Engineer: How does a nanobody grip a largely helical surface where acidic, basic and greasy side chains sit close together? Our target is an Hpt domain-containing protein from Maridesulfovibrio sp.

Target sequence: MPVFSRIKVTVEPEIYELVPVFMESLSSELAIMANCAEDRDYELMREMLHSSKGAALTFGFTVYAAELEVLHQHTLDRAEDEIRIVLIKLRKLLDNCVFIPAS

Starting nanobody: QVQLQESGGGSVQAGGSLRLSCVASGSISSIYRMDWYRQAPGKQRELVAGIYSEGFIFYGDFVKGRFTISRDNAKNTVYLQMDSLKPEDTAVYYCAANVIGGSGTAYEYWGHGTQVTVSS

In silico complex, binder last:
Amino acid sequence: MPVFSRIKVTVEPEIYELVPVFMESLSSELAIMANCAEDRDYELMREMLHSSKGAALTFGFTVYAAELEVLHQHTLDRAEDEIRIVLIKLRKLLDNCVFIPAS
Amino acid sequence: QVQLQESGGGSVQAGGSLRLSCVASGSISSIYRMDWYRQAPGKQRELVAGIYSEGFIFYGDFVKGRFTISRDNAKNTVYLQMDSLKPEDTAVYYCAANVIGGSGTAYEYWGHGTQVTVSS
Repeated sequence: MPVFSRIKVTVEPEIYELVPVFMESLSSELAIMANCAEDRDYELMREMLHSSKGAALTFGFTVYAAELEVLHQHTLDRAEDEIRIVLIKLRKLLDNCVFIPAS
Repeated sequence: QVQLQESGGGSVQAGGSLRLSCVASGSISSIYRMDWYRQAPGKQRELVAGIYSEGFIFYGDFVKGRFTISRDNAKNTVYLQMDSLKPEDTAVYYCAANVIGGSGTAYEYWGHGTQVTVSS
């Protein structure tokens, strides 16, 4: 089977060294959001969404930020099935991205 | 602002193939992802496949290599190639487009759906 394509994310060179810490933070926050979905803790969910979206925008991970906005809207609607679908998409993006420093 | 039109549905015997098409028109430059969903009578809607504008592709768990999503940017068209069809694949298949507006608000646009029927 061919290897999955990666989503390439261009990041400012000044913060490129921070990418591993940033990725670990997104992964941790995503795990918290998954638990929030199971527990219906929408207040903590929204806190994690805000934090993750800010970090994603700073590092240029705009498709991840777009999906977080979709998740935010489904959280407001308490749309449980849609929330789970978006969480799957977020995990797939995180597992299949590569960061490249801008020239 | 985005209009979606599906085509290519129909009836086929188990083991057969179909190719669905979804043509996007209108304010399409802001589309960041296009998806296929399906819904059978009495069941919840489920994600079949999605493709991001950057080319990243993902599938629902049930697909298991039987379906392939692809895109023709020149025609603003997304395809779903469906192989090894089973009666369980009988459903209305919907195309969806996801857009981020200028304020950061997410919008989701839906086609009217196309019927796929797989007989044993």

Analyst: It has to bury nonpolar surface without stranding charges. All structures and binding changes here come from computation, not measurement. Numbering is sequential along each chain, without an antibody scheme. Each step makes replacements in the reference, the best binder so far, initially your starting nanobody.

Engineer: Take G55R/A106K. Gly55 in CDR2 grazes target Ser5, and Ala106 in CDR3 rests on target Glu69 and Val70. Does this compromise recognition?

Analyst: Yes, severely, in the prediction. No reliable pose emerges. Two long, charged side chains may crowd sites that held tiny ones, though either could be responsible.

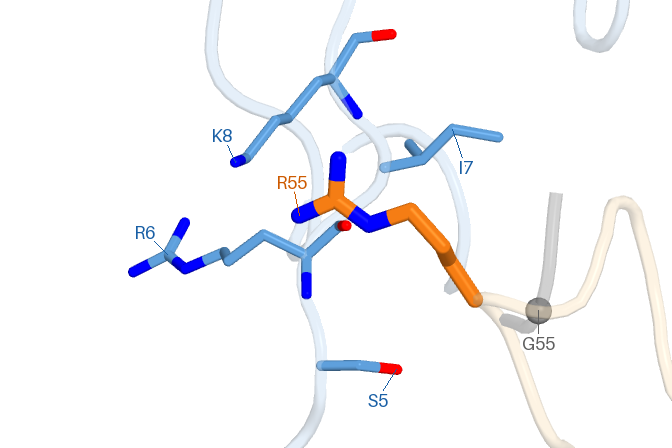
G55R overlaid on the reference pose near target Ser5, Arg6 and Ile7, with the old side chain gray, the new orange and target residues blue. Dashes in these pictures mark polar contacts in a single prediction; a bond that most other predictions lack is treated as absent in the text.

Engineer: In CDR2, Tyr52 hydrogen-bonds to target Glu67 and packs against it and Leu93. Phe56 touches target Lys92, Leu93 and Asn96. With Y52R/F56N, which way would binding move?

Analyst: Sharply downward, most likely. The binder cannot be placed with confidence, perhaps because both rings covering target Leu93 give way to polar groups.

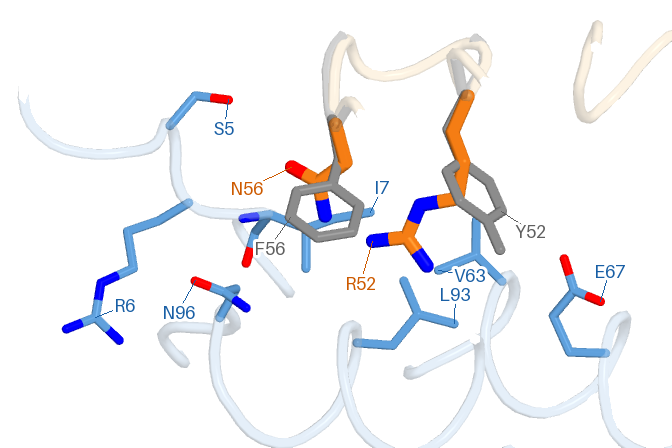
Y52R/F56N overlaid on the reference pose near target Glu67, Leu93 and Asn96.

Engineer: Y52S/Y59E replaces that same tyrosine and CDR2's Tyr59, which skims target Lys92. Does it give better affinity?

Analyst: No, predicted affinity is far poorer, and the docking is uncertain. Serine may leave a gap, but the added glutamate could also matter.

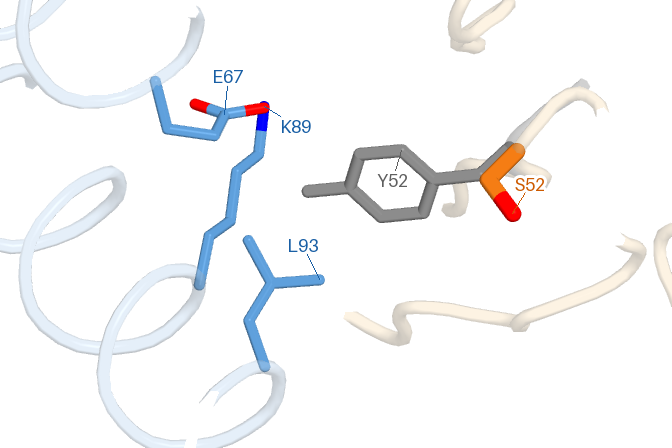
Y52S beside target Glu67, Lys89 and Leu93.

Engineer: G104N/A106T is in CDR3, where Gly104 brushes target Glu69 and Ala106 meets Glu69 and Val70. Would dropping it mean missing a better binder?

Analyst: No, it should bind about the same. Thr106 keeps alanine's contacts, while Asn104 only grazes target Lys53 and Glu69, so little seems to change.

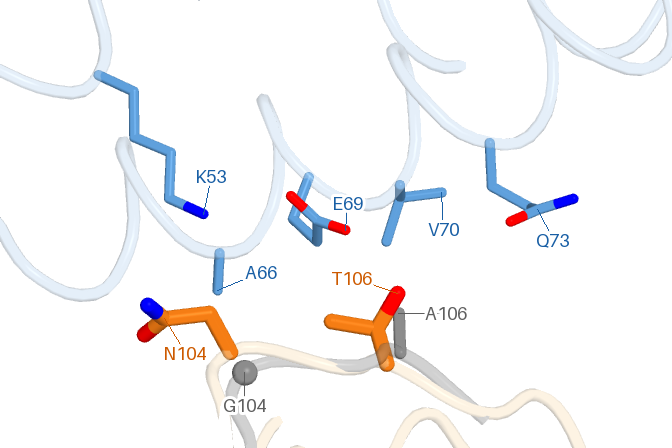
G104N/A106T near target Lys53, Glu69 and Val70.

Engineer: What would you expect from F56I alone, replacing the ring against target Lys92, Leu93 and Asn96?

Analyst: Probably no change in strength. Ile56 packs on target Ile7 and Asn96, and the pose shifts. Binder Tyr32 reaches target Val63, while binder Asp35 and Tyr37 lose their bonds to target Lys89. The new packing may offset those losses.

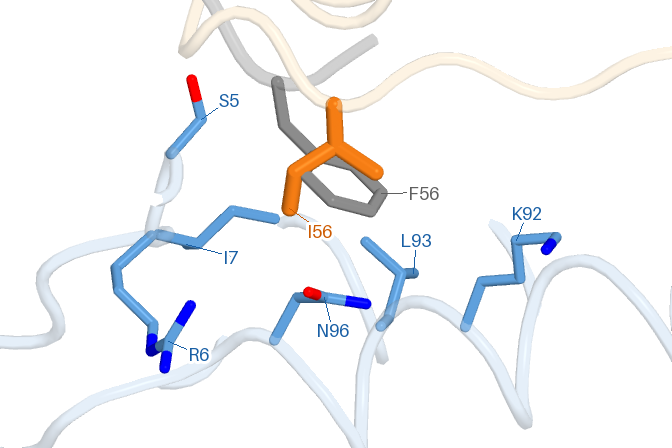
F56I among target Ile7, Leu93 and Asn96.

Engineer: Tyr32 in CDR1 lies against target Ala66 and Glu67, and Gly55 is near target Ser5. Is Y32K/G55T a gain, a loss or neutral?

Analyst: A large predicted loss, with no dependable pose. Lysine might complement the glutamate, but it lacks the ring's flat face. Threonine could also strain the loop.

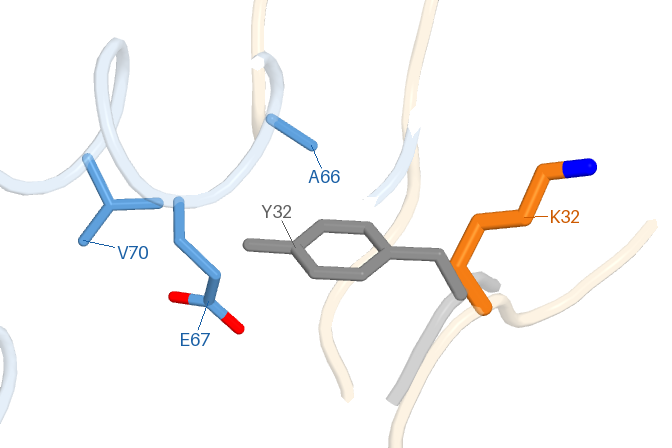
Y32K overlaid on the reference pose by target Ala66, Glu67 and Val70.

Engineer: Y32A/G55S puts smaller residues at those same two sites. Is recognition compromised?

Analyst: Yes, the model suggests badly, and again it finds no convincing placement. The ring may be needed, but every replacement of Gly55 has also fared poorly, so the causes stay entangled.

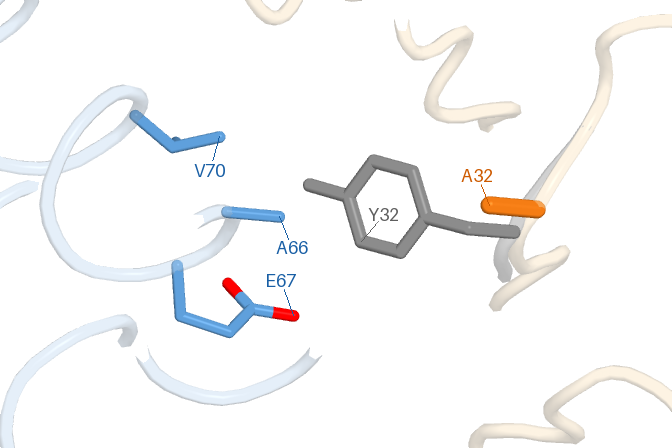
Y32A facing target Ala66, Glu67 and Val70.

Engineer: Suppose the reference acquires Y52R/F58W. Tyr52 touches target Glu67 and Leu93, and CDR2's Phe58 lies along target Lys89 and Lys92. Where does binding go?

Analyst: Far downward, most likely, with no trustworthy pose. Arginine may be unwelcome near target Lys89, or tryptophan too bulky.

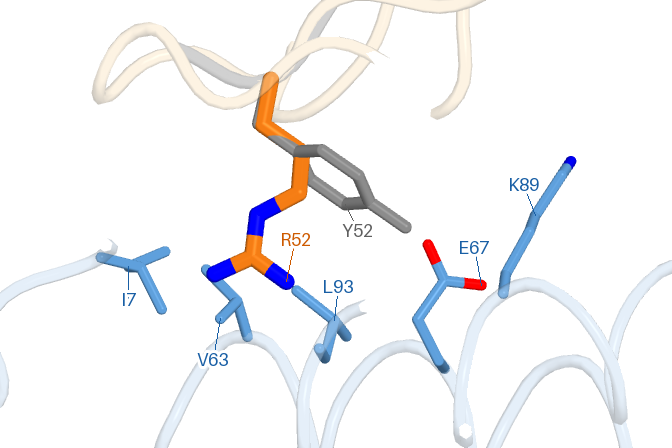
Y52R overlaid on the reference pose near target Glu67, Lys89 and Leu93.

Engineer: Consider R33L/A106S. Arg33 in CDR1 forms a salt bridge with target Glu67 but presses against the like-charged Lys89. Ala106 sits on target Glu69 and Val70. Better affinity?

Analyst: Yes, much better predicted affinity, and this becomes the reference. Leu33 packs on target Lys89 without repelling it, while Ser106 hydrogen-bonds to the backbone of target Ala66 and still touches Glu69. The binder's framework Arg45 also gains contacts with target Arg84 and Ile85. Relieving the repulsion plausibly outweighs the lost bridge, though neither replacement is isolated.

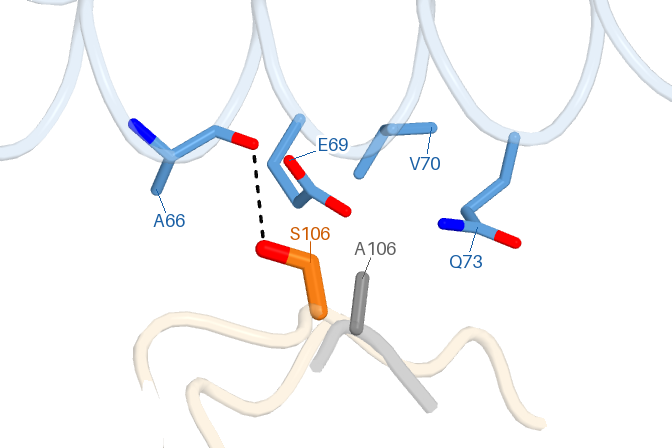
A106S beside target Ala66, Glu69 and Val70.

Engineer: Phe56 now touches target Ile7, Leu93 and Asn96, and CDR3's Ile100 touches target Ala66. Would skipping F56Y/I100M mean missing a better binder?

Analyst: Yes, keep it as the new reference, since it is predicted to bind better. Tyr56 hydrogen-bonds to target Asn96 and the Lys92 backbone, and its packing extends to Ser5 and Arg6. Met100 spreads across target Thr62, Val63 and Ala66. Binder Tyr32 takes over from Tyr52 in bonding to target Glu67. The hydroxyl and the longer, flexible methionine could both contribute.

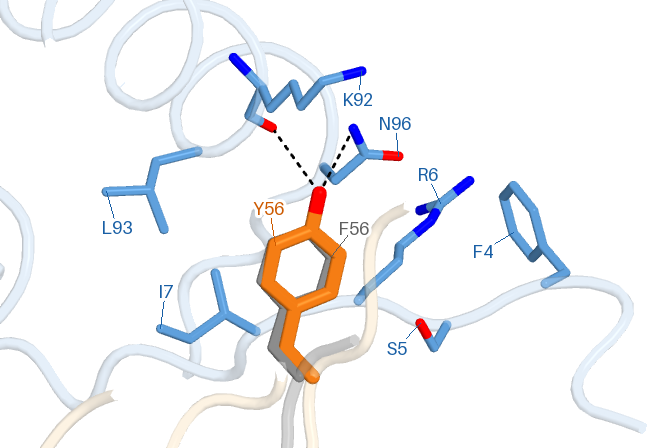
F56Y near target Ser5, Ile7, Lys92 and Asn96.

Engineer: What should Y52L/E54D do? Tyr52 now packs on target Val63 and Leu93, and CDR2's Glu54 on target Ile7.

Analyst: Probably nothing to binding strength. Leu52 meets target Ile7, which Asp54 hardly reaches. Binder Tyr56 loses some contacts, while binder Asn98 gains a hydrogen bond to target Glu67. In this background, a nonpolar side chain at 52 apparently suffices without a ring.

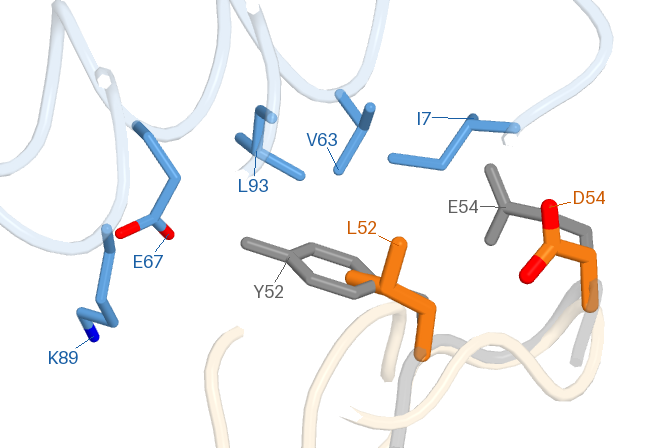
Y52L/E54D near target Ile7, Val63 and Leu93.

Engineer: Asp35 in CDR1 forms a salt bridge with target Lys89, and Asn98 in CDR3 lightly touches target Glu67, Val70 and Lys89. How would you label D35E/N98Q?

Analyst: A large computed loss. Glu35 keeps the bridge and Gln98 the same faint contacts. However, binder Tyr32 loses target Glu67, which bonds to Tyr52 instead, and binder Tyr37 loses its bond to target Lys89. The longer side chains may disturb their neighbors, but the contacts hardly explain so big a drop.

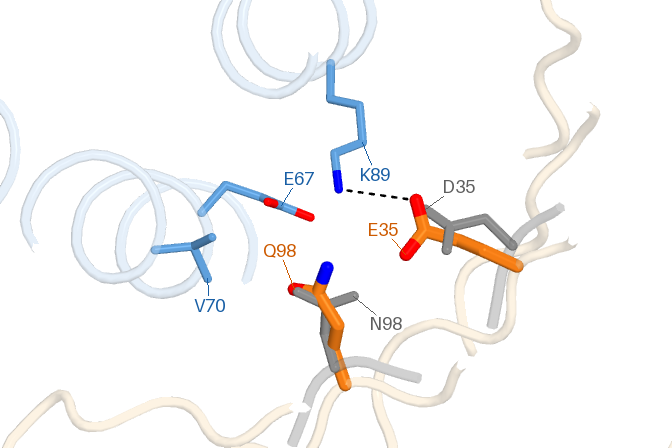
D35E/N98Q facing target Glu67, Val70 and Lys89.

Engineer: N98Y/M100L replaces that asparagine and the methionine lying over target Thr62, Val63 and Ala66. Does recognition suffer?

Analyst: Yes, it is predicted to suffer greatly, and no pose is credible. Position 98 may lack room for a ring, or branched leucine may fit worse than methionine.

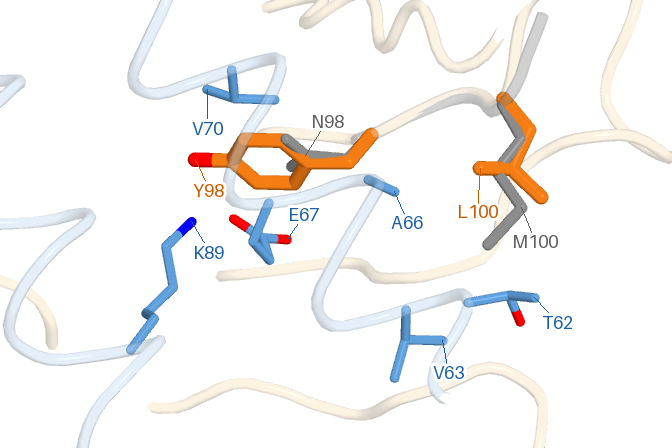
N98Y/M100L overlaid on the reference pose near target Val63, Ala66 and Glu67.

Engineer: Thr105 in CDR3 just skims target Glu69. Which direction would T105Q move binding?

Analyst: Probably nowhere. Gln105 makes the same glancing contact, suggesting a peripheral position.

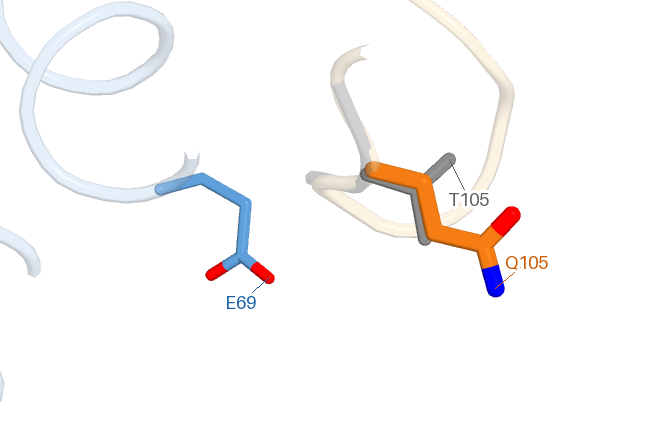
T105Q beside target Glu69.

Engineer: Tyr32 packs on target Ala66 and Glu67 and hydrogen-bonds to the latter. Leu33 rests on target Lys89. Does Y32F/L33F improve affinity?

Analyst: No, modelled affinity is far poorer. Both phenylalanines keep the packing partners, but Phe32 cannot bond to target Glu67, which turns to binder Tyr52. The binder's CDR2 also loses contacts with target Ser5 and Ile7. The missing hydroxyl, the added bulk at 33, or both may be responsible.

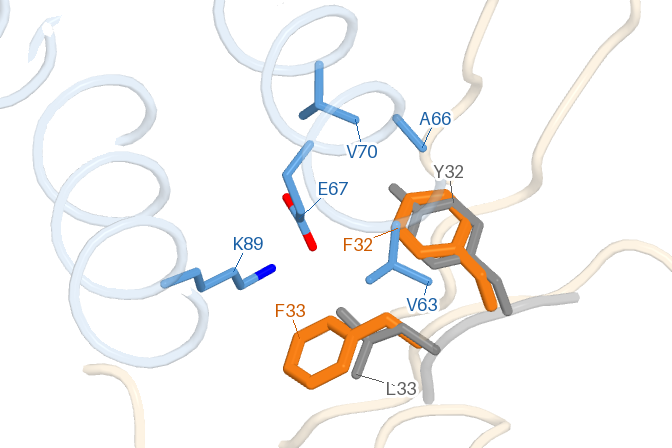
Y32F/L33F near target Ala66, Glu67 and Lys89.

Engineer: D35Y replaces the aspartate paired with target Lys89. If I left it out, would I miss a better binder?

Analyst: Yes, predicted binding improves, making this the reference. Tyr35 packs on target Ile85 and Lys89, and the binder's framework Leu47 gains target Ile85 and Ile88, although binder Tyr37 loses contacts. This single replacement suggests that covering the isoleucine and the lysine's hydrocarbon stem is worth more than that salt bridge.

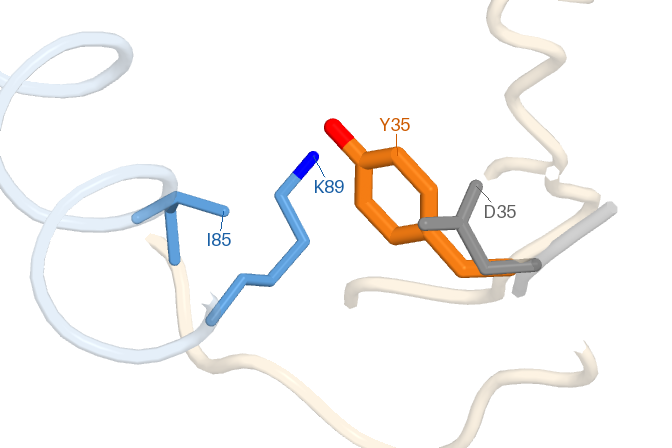
D35Y against target Ile85 and Lys89.

Engineer: Tyr59 now hydrogen-bonds through its backbone to target Lys92. What do you expect of Y59K?

Analyst: Probably no effect on binding. Lys59 retains the bond, presumably because it does not depend on the side chain.

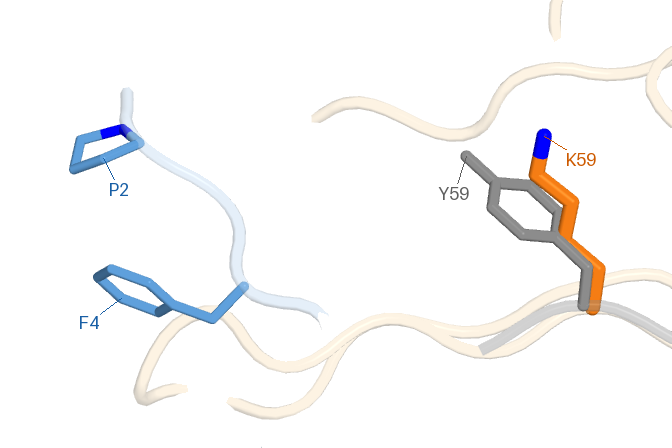
Y59K near target Pro2 and Phe4.

Engineer: Tyr56 packs on target Ser5, Arg6, Ile7, Leu93 and Asn96, bonding to Asn96 and the Lys92 backbone. Is Y56H a gain, a loss or neutral?

Analyst: A predicted loss. His56 bonds to the target's Ser5 backbone and still packs on Ile7 and Asn96, but gives up Leu93 and both earlier bonds. Binder Gly104 also loses its backbone bond to target Lys53. The smaller, more polar ring probably cannot span this site as tyrosine does.

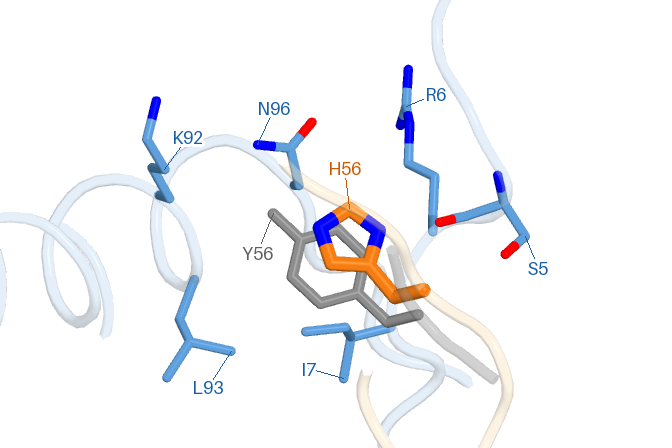
Y56H among target Ser5, Ile7, Leu93 and Asn96.

Engineer: Which design comes out best overall?

Analyst: The one carrying R33L/D35Y/F56Y/I100M/A106S. It is predicted to bind far better than the start, with a confidently modelled interface.

Final sequence: QVQLQESGGGSVQAGGSLRLSCVASGSISSIYLMYWYRQAPGKQRELVAGIYSEGYIFYGDFVKGRFTISRDNAKNTVYLQMDSLKPEDTAVYYCAANVMGGSGTSYEYWGHGTQVTVSS

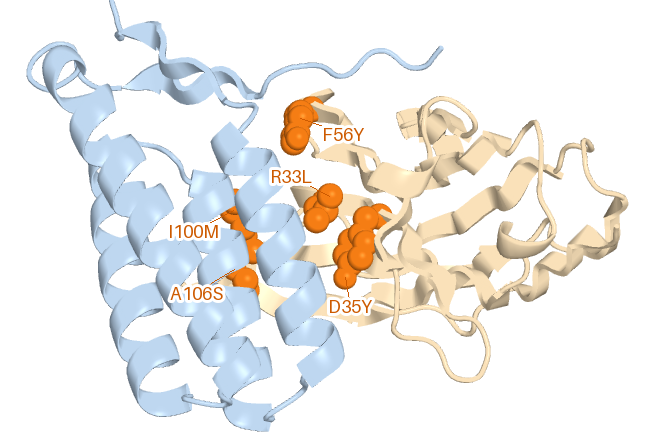
The final complex, with the target pale blue, the binder pale orange and side chains that differ from the start as orange spheres.

Engineer: So what does this target want from a binder?

Analyst: The predictions favor nonpolar cover around target Ile85 and Lys89, supplied by binder Leu33, Tyr35, Leu47 and Phe58. Charge pairing persists too, with binder Arg45, Asp61 and Glu108 meeting target Glu82, Lys92 and Lys89, respectively.

They also favor tyrosine at binder 32, bonding to target Glu67, and at 56, spanning target Ile7, Leu93 and Asn96. Binder position 52 appears to want a hydrophobic residue, 100 suits methionine over target Val63 and Ala66, and 106 suits a small residue such as serine. Positions 59 and 105 look tolerant.

They disfavor histidine at binder 56. Less certainly, because the evidence comes from paired replacements, they argue against positive charge at 32, 33, 52 or 106, replacing Gly55, and enlarging Leu33 or Asn98.